The target is a STAS/SEC14 domain-containing protein from Hymenobacter.

Target sequence: MLVANLDYLLLTHRPDLGQLVLRWTRPATSAEHRAGYALALELAEREKVTRWLIDLRSRGLAEPADFRWLMHNFRASLAAALPGTRPRLAYLVAPYHAELLNERLADEMATDALDTVAVRAFTEEQAAQAWLQAR

Starting minibinder sequence: MSFDEIVREYPGSPDFEDPLVDFLLSFFAALAGSDEKPSEASPAARAEARRFAERIKRILDEPFQ

In silico complex, binder last:
Amino acid sequence: MLVANLDYLLLTHRPDLGQLVLRWTRPATSAEHRAGYALALELAEREKVTRWLIDLRSRGLAEPADFRWLMHNFRASLAAALPGTRPRLAYLVAPYHAELLNERLADEMATDALDTVAVRAFTEEQAAQAWLQAR
Amino acid sequence: MSFDEIVREYPGSPDFEDPLVDFLLSFFAALAGSDEKPSEASPAARAEARRFAERIKRILDEPFQ
């Protein structure tokens, strides 16, 4: 169920899976990056969605500053919006981006004591879905 | 007016929250399968949408470290 169609982001809600799907359709500016996640957060709080599939295959990896904002500021906002849950963010990336994204995730998770929003990278959609739906 | 147009055209405007509140009212109505217009929203629904609009504005204005 498509709920928003921005120039750079398709936002789909899957209530049957308790899932929000962010399909980024092109490279986005820093402002567009924040705007897309800000709108998605409001939907996630209203609908109590804890499972996020974030498809970066057409956008590519965010600039380092935007990635740090997501890992620090946005994750804190999401944890505060859905207290007592442990939301999961599954990044879906092209294989040639996976190593760099995993390095960035390891760096940011090592310095972040807040372990209330889990983030993992995948190159296969089925594996991302299995992780999002696991207990 | 689309979400992109609102956030691109009105950052820092004193009226920024008003267009965003109307957008959110329409967005949440569509999620519920309703075609209710923002002008038809109850005061309670508008107050809720205003709370969400304030969070979006904070996110967009947040300084990066």
């Amino acid at each position: 169920m498509l709920v928003a169609n921005l120039d750079y982001l398709l936002l789909t809600h899957r209530p049957d899976l308790g899932q929000l799907v962010l399909r980024w359709t092109r490279p986005a500016t820093s402002a567009e990056h924040r705007a897309g996640y800000a709108l998605a957060l409001e939907l996630a709080e209203r609908e109590k969605v804890t499972r996020w599939l974030i498809d970066l295959r057409s956008r590519g990896l965010a600039e380092p500053a935007d990635f740090r904002w997501l890992m620090h500021n946005f994750r804190a906002s999401l944890a505060a919006a859905l207290p007592g849950t442990r939301p999961r963010l599954a990044y879906l990336v092209a294989p040639y981006h996976a190593e760099l994204l995993n390095e960035r995730l390891a760096d940011e998770m090592a310095t972040d004591a807040l372990d209330t929003v889990a983030v993992r990278a995948f190159t296969e959609e089925q594996a991302a879905q299995a992780w999002l739906q696991a207990r | 007016m689309s979400f992109d147009e609102i956030v691109r055209e009105y950052p820092g405007s004193p009226d920024f929250e008003d267009p965003l509140v109307d957008f959110l009212l329409s967005f949440f109505a569509a999620l519920a399968g309703s075609d209710e217009k923002p002008s038809e929203a109850s005061p309670a629904a508008r107050a809720e949408a205003r709370r969400f609009a304030e969070r979006i504005k904070r996110i967009l204005d947040e300084p990066f470290q």

All structures and effects described here are computed predictions, and none has been measured.

The first mutant puts glutamate in place of the binder's Ala44, Ala47 and Phe52. It ranks lower than the starting design, which remains the parent sequence. Neither position 44 nor 47 holds a steady contact, but Phe52 lies against the target's Glu42 and Glu45. A carboxylate there would probably be repelled, and the binder adopts a different pose, with Glu52 only grazing the target's Arg34.

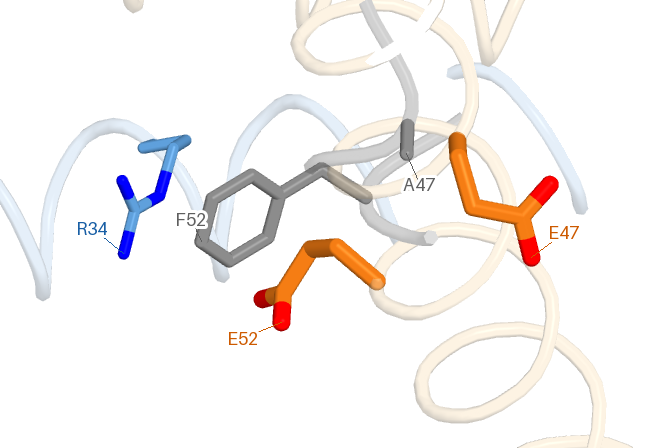
Binder Glu52 and Glu47 with target Arg34, the old binder laid onto the new pose; old side chains are gray, new ones orange and target residues blue. Each close-up shows one of several predicted models, with close polar atoms joined by dashes; only those that persist from model to model count as bonds in the text.

Serine in place of Asp4, with lysine in place of Phe52, gives a large predicted gain. Lys52 forms salt bridges with the target's Glu42 and Glu45 and a hydrogen bond to the Glu42 backbone. Ser4 trades the aspartate's contacts with target residues Leu6, Asp7 and Tyr8 for a hydrogen bond to the Leu6 backbone. Charge complementarity at position 52 is the likelier cause, though the substitutions are not separated. This mutant becomes the parent sequence.

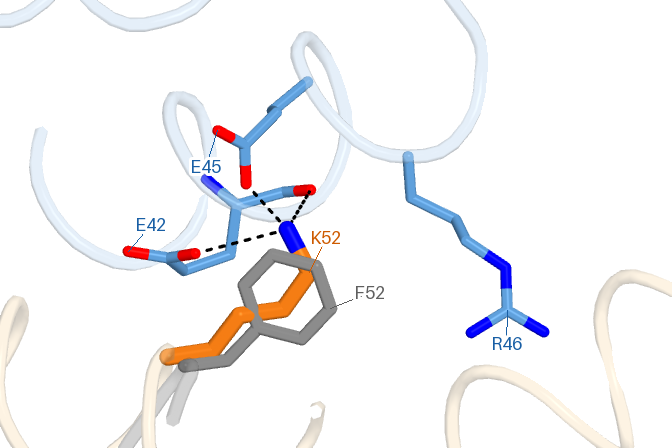
Lysine in place of Phe52, with target Glu42, Glu45 and Arg46.

With aspartate in place of Ser4 and arginine in place of both Pro11 and Glu36, computed binding is essentially unchanged. Asp4 recovers its hydrogen bonds to the target's Tyr8 and Asp7 backbone, perhaps offset by the like charge of Asp7. Neither arginine engages the target, and the parent sequence is kept.

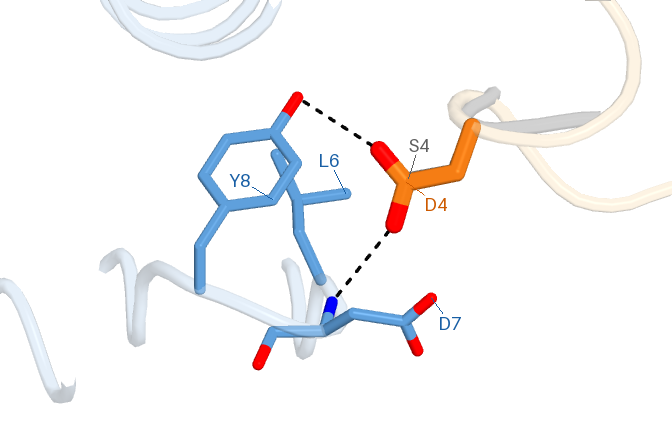
Aspartate in place of Ser4, with target Leu6, Asp7 and Tyr8.

A mutant with lysine in place of Phe28, leucine in place of Arg55 and glutamate in place of Asp61 ranks far lower. On the second helix, Phe28 covers the target's Glu42, Leu43 and Arg46; lysine keeps only Arg46 and brings a like charge to it. On the third, Leu55 gives up the salt bridges to the target's Glu42 and Glu45. Either change could be costly, while position 61 stays peripheral.

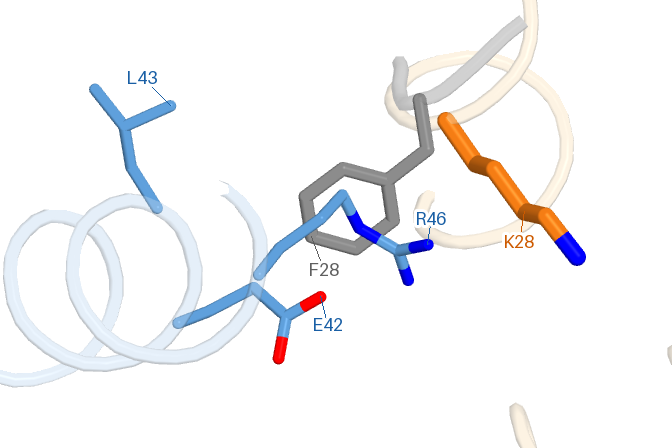
Lysine in place of Phe28, with target Glu42, Leu43 and Arg46.

Aspartate in place of Phe28, arginine in place of Lys52 and methionine in place of Glu62 bring a predicted loss. Asp28 pairs with the target's Arg46 but leaves Glu42 and Leu43, and Arg52 bridges to Glu42 without Glu45. In the binder's C-terminal loop, Glu62 hydrogen-bonds to the target's Arg34 and Trp69, whereas methionine finds no steady partner. The new ion pair apparently cannot repay these losses.

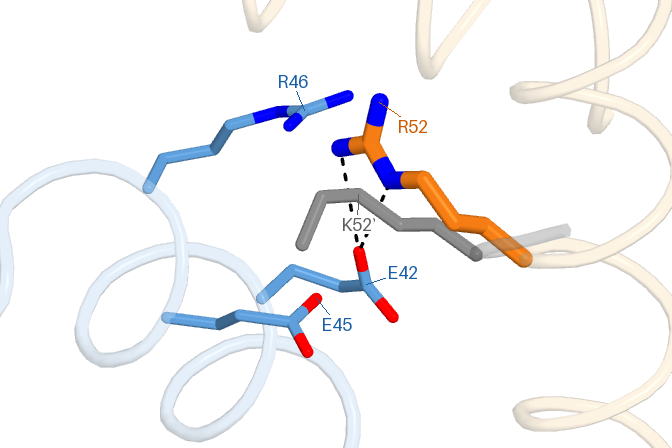
Arginine in place of Lys52, with target Glu42, Glu45 and Arg46.

Lysine in place of Arg55, aspartate in place of Glu62 and leucine in place of Phe64 send computed binding sharply down. Lys55 keeps the salt bridges but no longer rests on the target's Leu41, and Leu64 loses the ring's packing against the target's Ser30 and Arg34. Asp62 preserves the hydrogen bonds and adds one to the target's Asn73, so lost packing is the more plausible explanation.

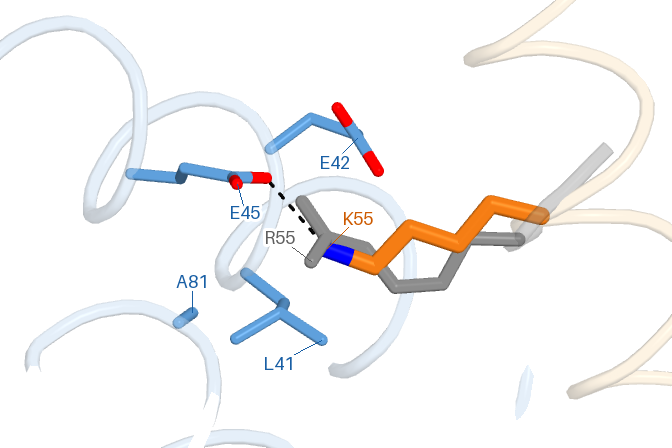
Lysine in place of Arg55, with target Leu41, Glu42 and Glu45.

The next mutant has tyrosine in place of Phe3, glycine in place of Phe23 and lysine in place of Glu62. It is predicted to bind far more weakly. In the parent sequence, Phe3 on the first helix sits on a nonpolar patch formed by the target's Leu6, Ala35 and Leu39. The pose now changes, with Tyr3 against the target's Ala31 and Arg34 and Lys62 out of contact. Glycine may also destabilize the second helix.

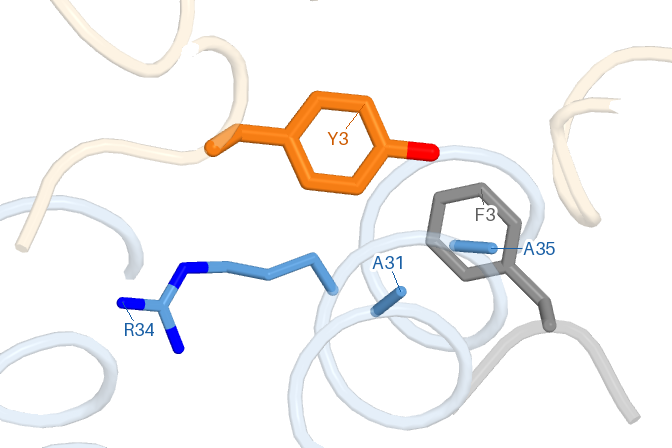
Tyrosine in place of Phe3, with target Ala31, Arg34 and Ala35, the old binder laid onto the new pose.

Aspartate in place of Ser4, together with arginine in place of Glu36 and Glu54, has a positive predicted effect. Asp4 again engages the target's Leu6, Asp7 and Tyr8, and Glu62 gains packing on the target's Asn73. The earlier mutant with Asp4 and Arg36 was neutral, which points to adding Arg54 or retaining Pro11. Neither touches the target steadily, so direct contacts do not explain the difference. All three substitutions enter the parent sequence.

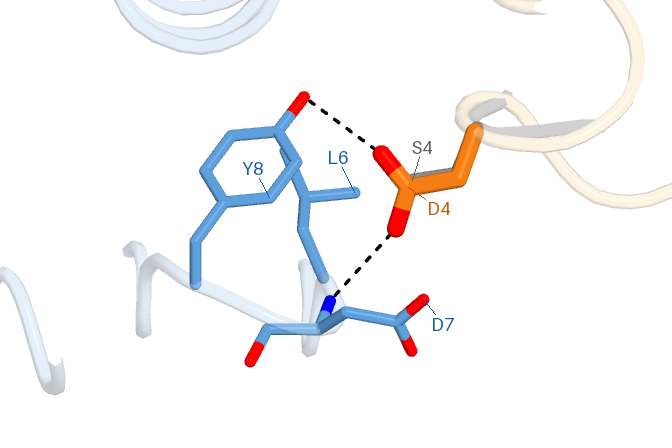
Aspartate in place of Ser4, beside target Leu6, Asp7 and Tyr8.

With leucine in place of Phe3 and aspartate in place of Glu62, the binder ranks lower. Leu3 reaches only Leu39 of the target's nonpolar patch. Asp62 bonds to the target's Asn73 instead of Trp69, and neighboring Pro63 loses its backbone hydrogen bond to the target's Arg34. Both smaller side chains may fit less well.

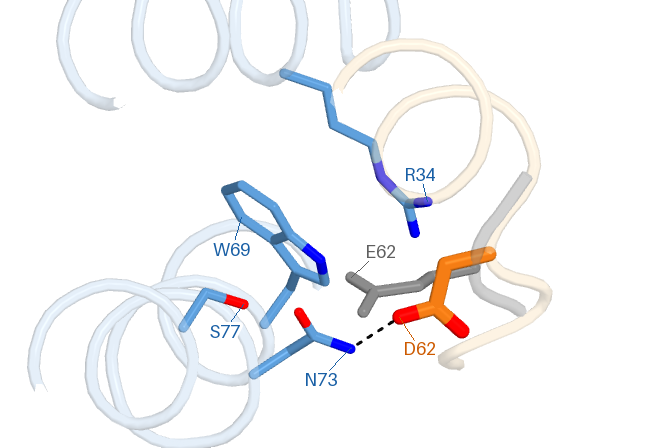
Aspartate in place of Glu62, with target Arg34, Trp69 and Asn73.

Tyrosine in place of Phe23, glutamine in place of Leu24 and glycine in place of Glu62 produce a large predicted loss. The complex cannot be modelled with confidence, so the new contacts are unknown. The substitutions add polarity near the target's Leu39 and remove the carboxylate that bonds to its Trp69, and either could contribute.

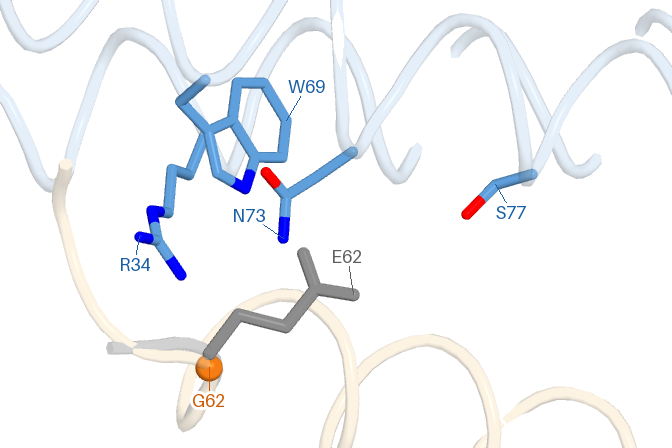
Glycine in place of Glu62, with target Arg34, Trp69 and Asn73.

For alanine in place of Leu24, leucine in place of Phe27 and arginine in place of Glu62, the predicted effect is strongly negative. Phe27 spans the target's Val3, Leu39 and Leu43, but leucine reaches only Val3, and Ala24 loses a marginal contact. Arg62 merely brushes the target's Trp69 and drops the bond to Arg34. Both the hydrophobic center and the loop appear weakened.

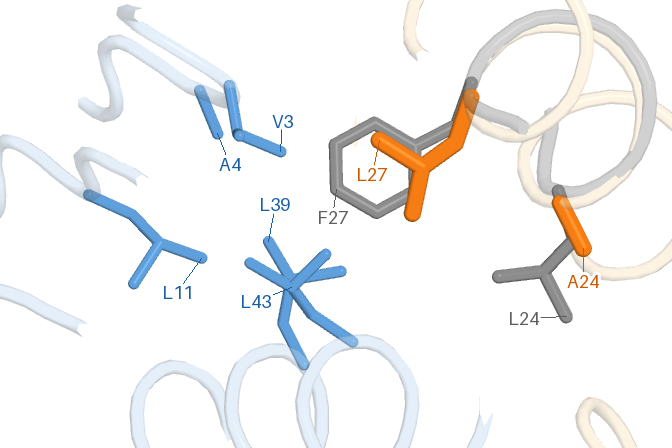
Leucine in place of Phe27 and alanine in place of Leu24, with target Val3, Leu39 and Leu43.

Phenylalanine in place of Val7 and glutamate in place of Phe28 rank far below the parent sequence. The larger residue at position 7 still touches only the target's Ala35. Glu28 forms a salt bridge with the target's Arg46 but loses packing on Glu42, while Phe27 slips off the target's Leu43. As with aspartate, an ion pair seems a poor exchange for the ring.

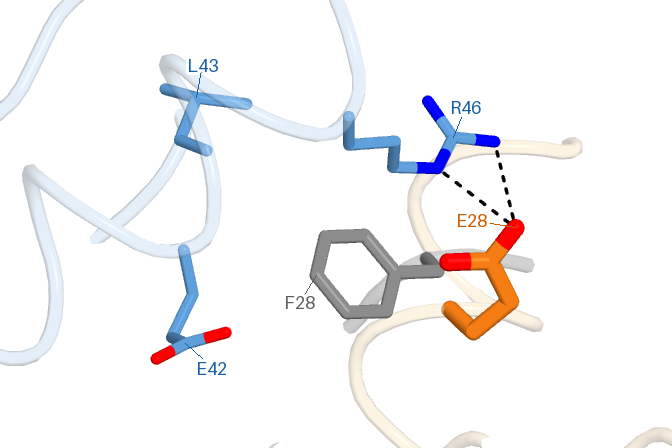
Glutamate in place of Phe28, with target Glu42, Leu43 and Arg46.

Leucine in place of Phe3, combined with tyrosine in place of Phe28, is predicted to bind much more weakly. Here Leu3 keeps the phenylalanine's partners. Tyr28 hydrogen-bonds to the target's Glu42, while Lys52 loses its bonds to that residue and the binder's Arg51 loses its salt bridge to the target's Glu45. The hydroxyl may compete with the third helix for this acidic site, though Leu3 could share the cost.

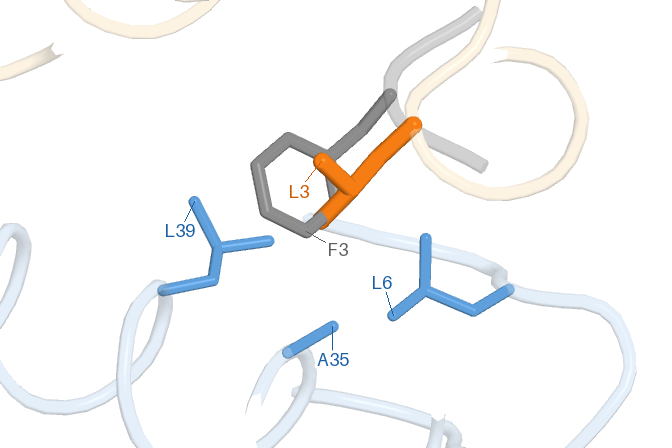
Leucine in place of Phe3, with target Leu6, Ala35 and Leu39.

Computed binding falls steeply with glycine in place of Leu60 and arginine in place of Glu62. No reliable pose emerges. Glycine removes a side chain that lies on the target's Arg34 and Ala35, and arginine would bring positive charge near that same Arg34, so both may loosen this end of the interface.

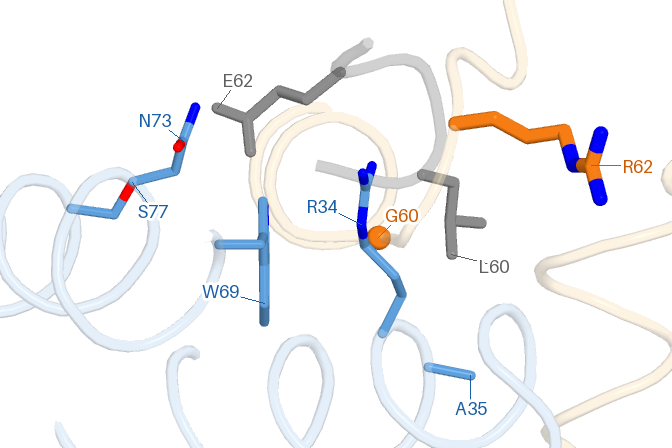
Arginine in place of Glu62 and glycine in place of Leu60, laid onto the parent's pose, with target Arg34, Ala35 and Trp69.

Threonine in place of Asp61 and glutamate in place of Gln65 leave the ranking about level. Position 61 still only grazes the target's Arg34, and Glu65 exchanges a backbone hydrogen bond to the target's Arg68 for a salt bridge. Such a pair at a flexible chain end probably adds little, and neither substitution is retained.

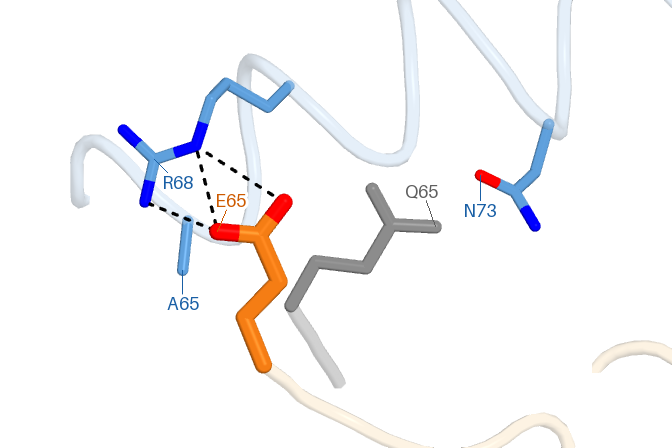
Glutamate in place of Gln65, with target Ala65, Arg68 and Asn73.

Lysine in place of Arg55, arginine in place of Ile56 and phenylalanine in place of Ile59 cause a large predicted loss. The mutant's placement is too uncertain to read. In the parent sequence, both isoleucines rest on the target's Ala38, with Ile56 also against Glu42 and Ile59 against Trp69. This close fit may leave no room for larger side chains.

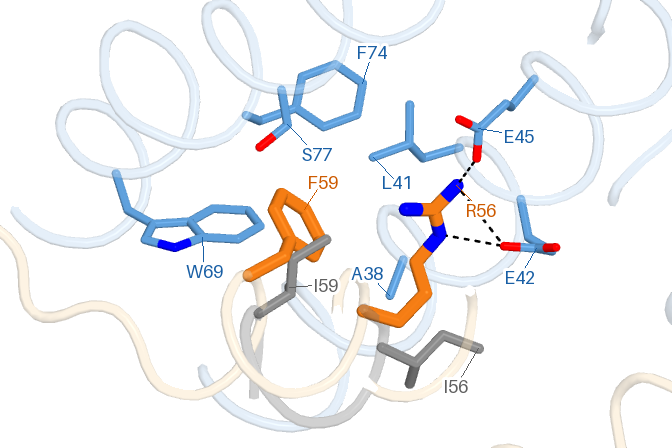
Phenylalanine in place of Ile59 and arginine in place of Ile56, with target Ala38, Glu42 and Trp69.

A mutant carrying lysine in place of Arg8, aspartate in place of Glu48 and arginine in place of Lys52 shows no clear predicted change. Arg52 reproduces the lysine's bonds to the target's Glu42 and Glu45, though it lies near the like-charged Arg46. Positions 8 and 48 make marginal contacts at most. The parent sequence stands.

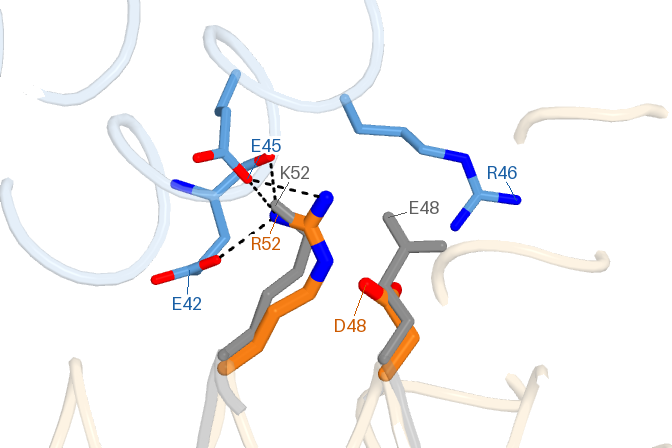
Arginine in place of Lys52 and aspartate in place of Glu48, with target Glu42, Glu45 and Arg46.

With lysine in place of Pro19, arginine in place of Lys52 and tyrosine in place of Phe64, computed binding goes up. Arg52 keeps the acidic partners and also packs on the target's Arg46, which now forms a salt bridge with the binder's Glu48. Phe28 gains contact with the target's Leu43. Tyr64 retains the packing on the target's Ser30 and Arg34, and Lys19 has no steady contact. Since Arg52 also appears in neutral and lower-ranking mutants, it cannot be credited alone. This becomes the parent sequence.

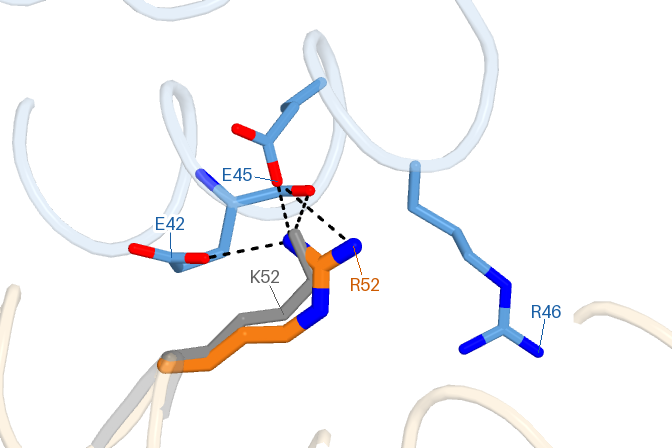
Arginine in place of Lys52, beside target Glu42, Glu45 and Arg46.

Tryptophan in place of Phe28, phenylalanine in place of Arg52 and histidine in place of Gln65 rank much lower. Trp28 keeps only the target's Arg46, and Phe52 lies on Glu42 and Glu45 without forming salt bridges. His65 remains peripheral. The result is consistent with a preference for positive charge at position 52, although tryptophan may also fit poorly.

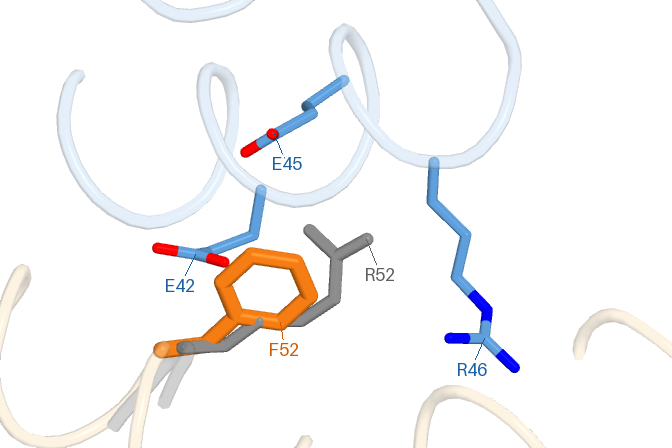
Phenylalanine in place of Arg52, with target Glu42, Glu45 and Arg46.

The best design ranks far higher than the start and has a confidently predicted interface. It carries lysine in place of Pro19, arginine in place of Glu36, Phe52 and Glu54, and tyrosine in place of Phe64.

Best sequence: MSFDEIVREYPGSPDFEDKLVDFLLSFFAALAGSDRKPSEASPAARAEARRRARRIKRILDEPYQ

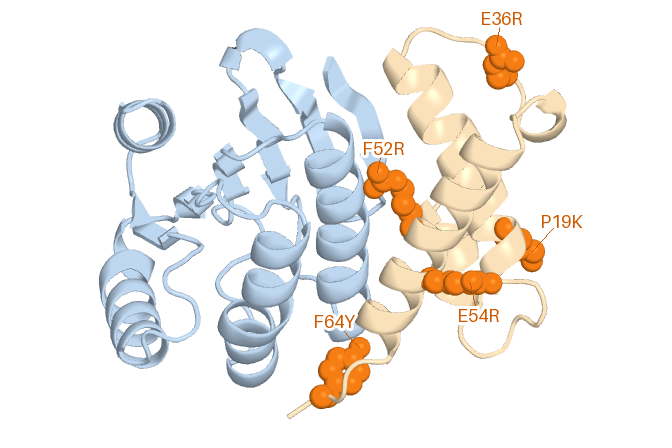
The final complex, with the target pale blue, the binder pale orange and side chains that differ from the start as orange spheres.

Although no substitution is tested alone, the predictions favor a hydrophobic center with polar anchors around it. Binder residues Phe3, Phe23, Phe27 and Leu31 cover the target's Val3, Leu6, Ala35, Leu39 and Leu43, and Phe28 extends the packing to Glu42 and Arg46. Aliphatic Ile56, Ile59 and Leu60 suit the target's surface from Arg34 to Ala38. The target's Glu42 and Glu45 call for positive charge, with lysine or arginine at binder position 52 and arginine at 55. In the C-terminal loop, the predictions favor glutamate at 62, facing the target's Arg34 and Trp69, and an aromatic ring at 64.

They disfavor an acid at binder position 52, smaller side chains at 3, 27 or 60, and bulkier ones at 56 and 59. Every mutant that replaces Phe28 or Glu62 ranks lower, even when it gains a salt bridge or hydrogen bond, so the predictions favor keeping both.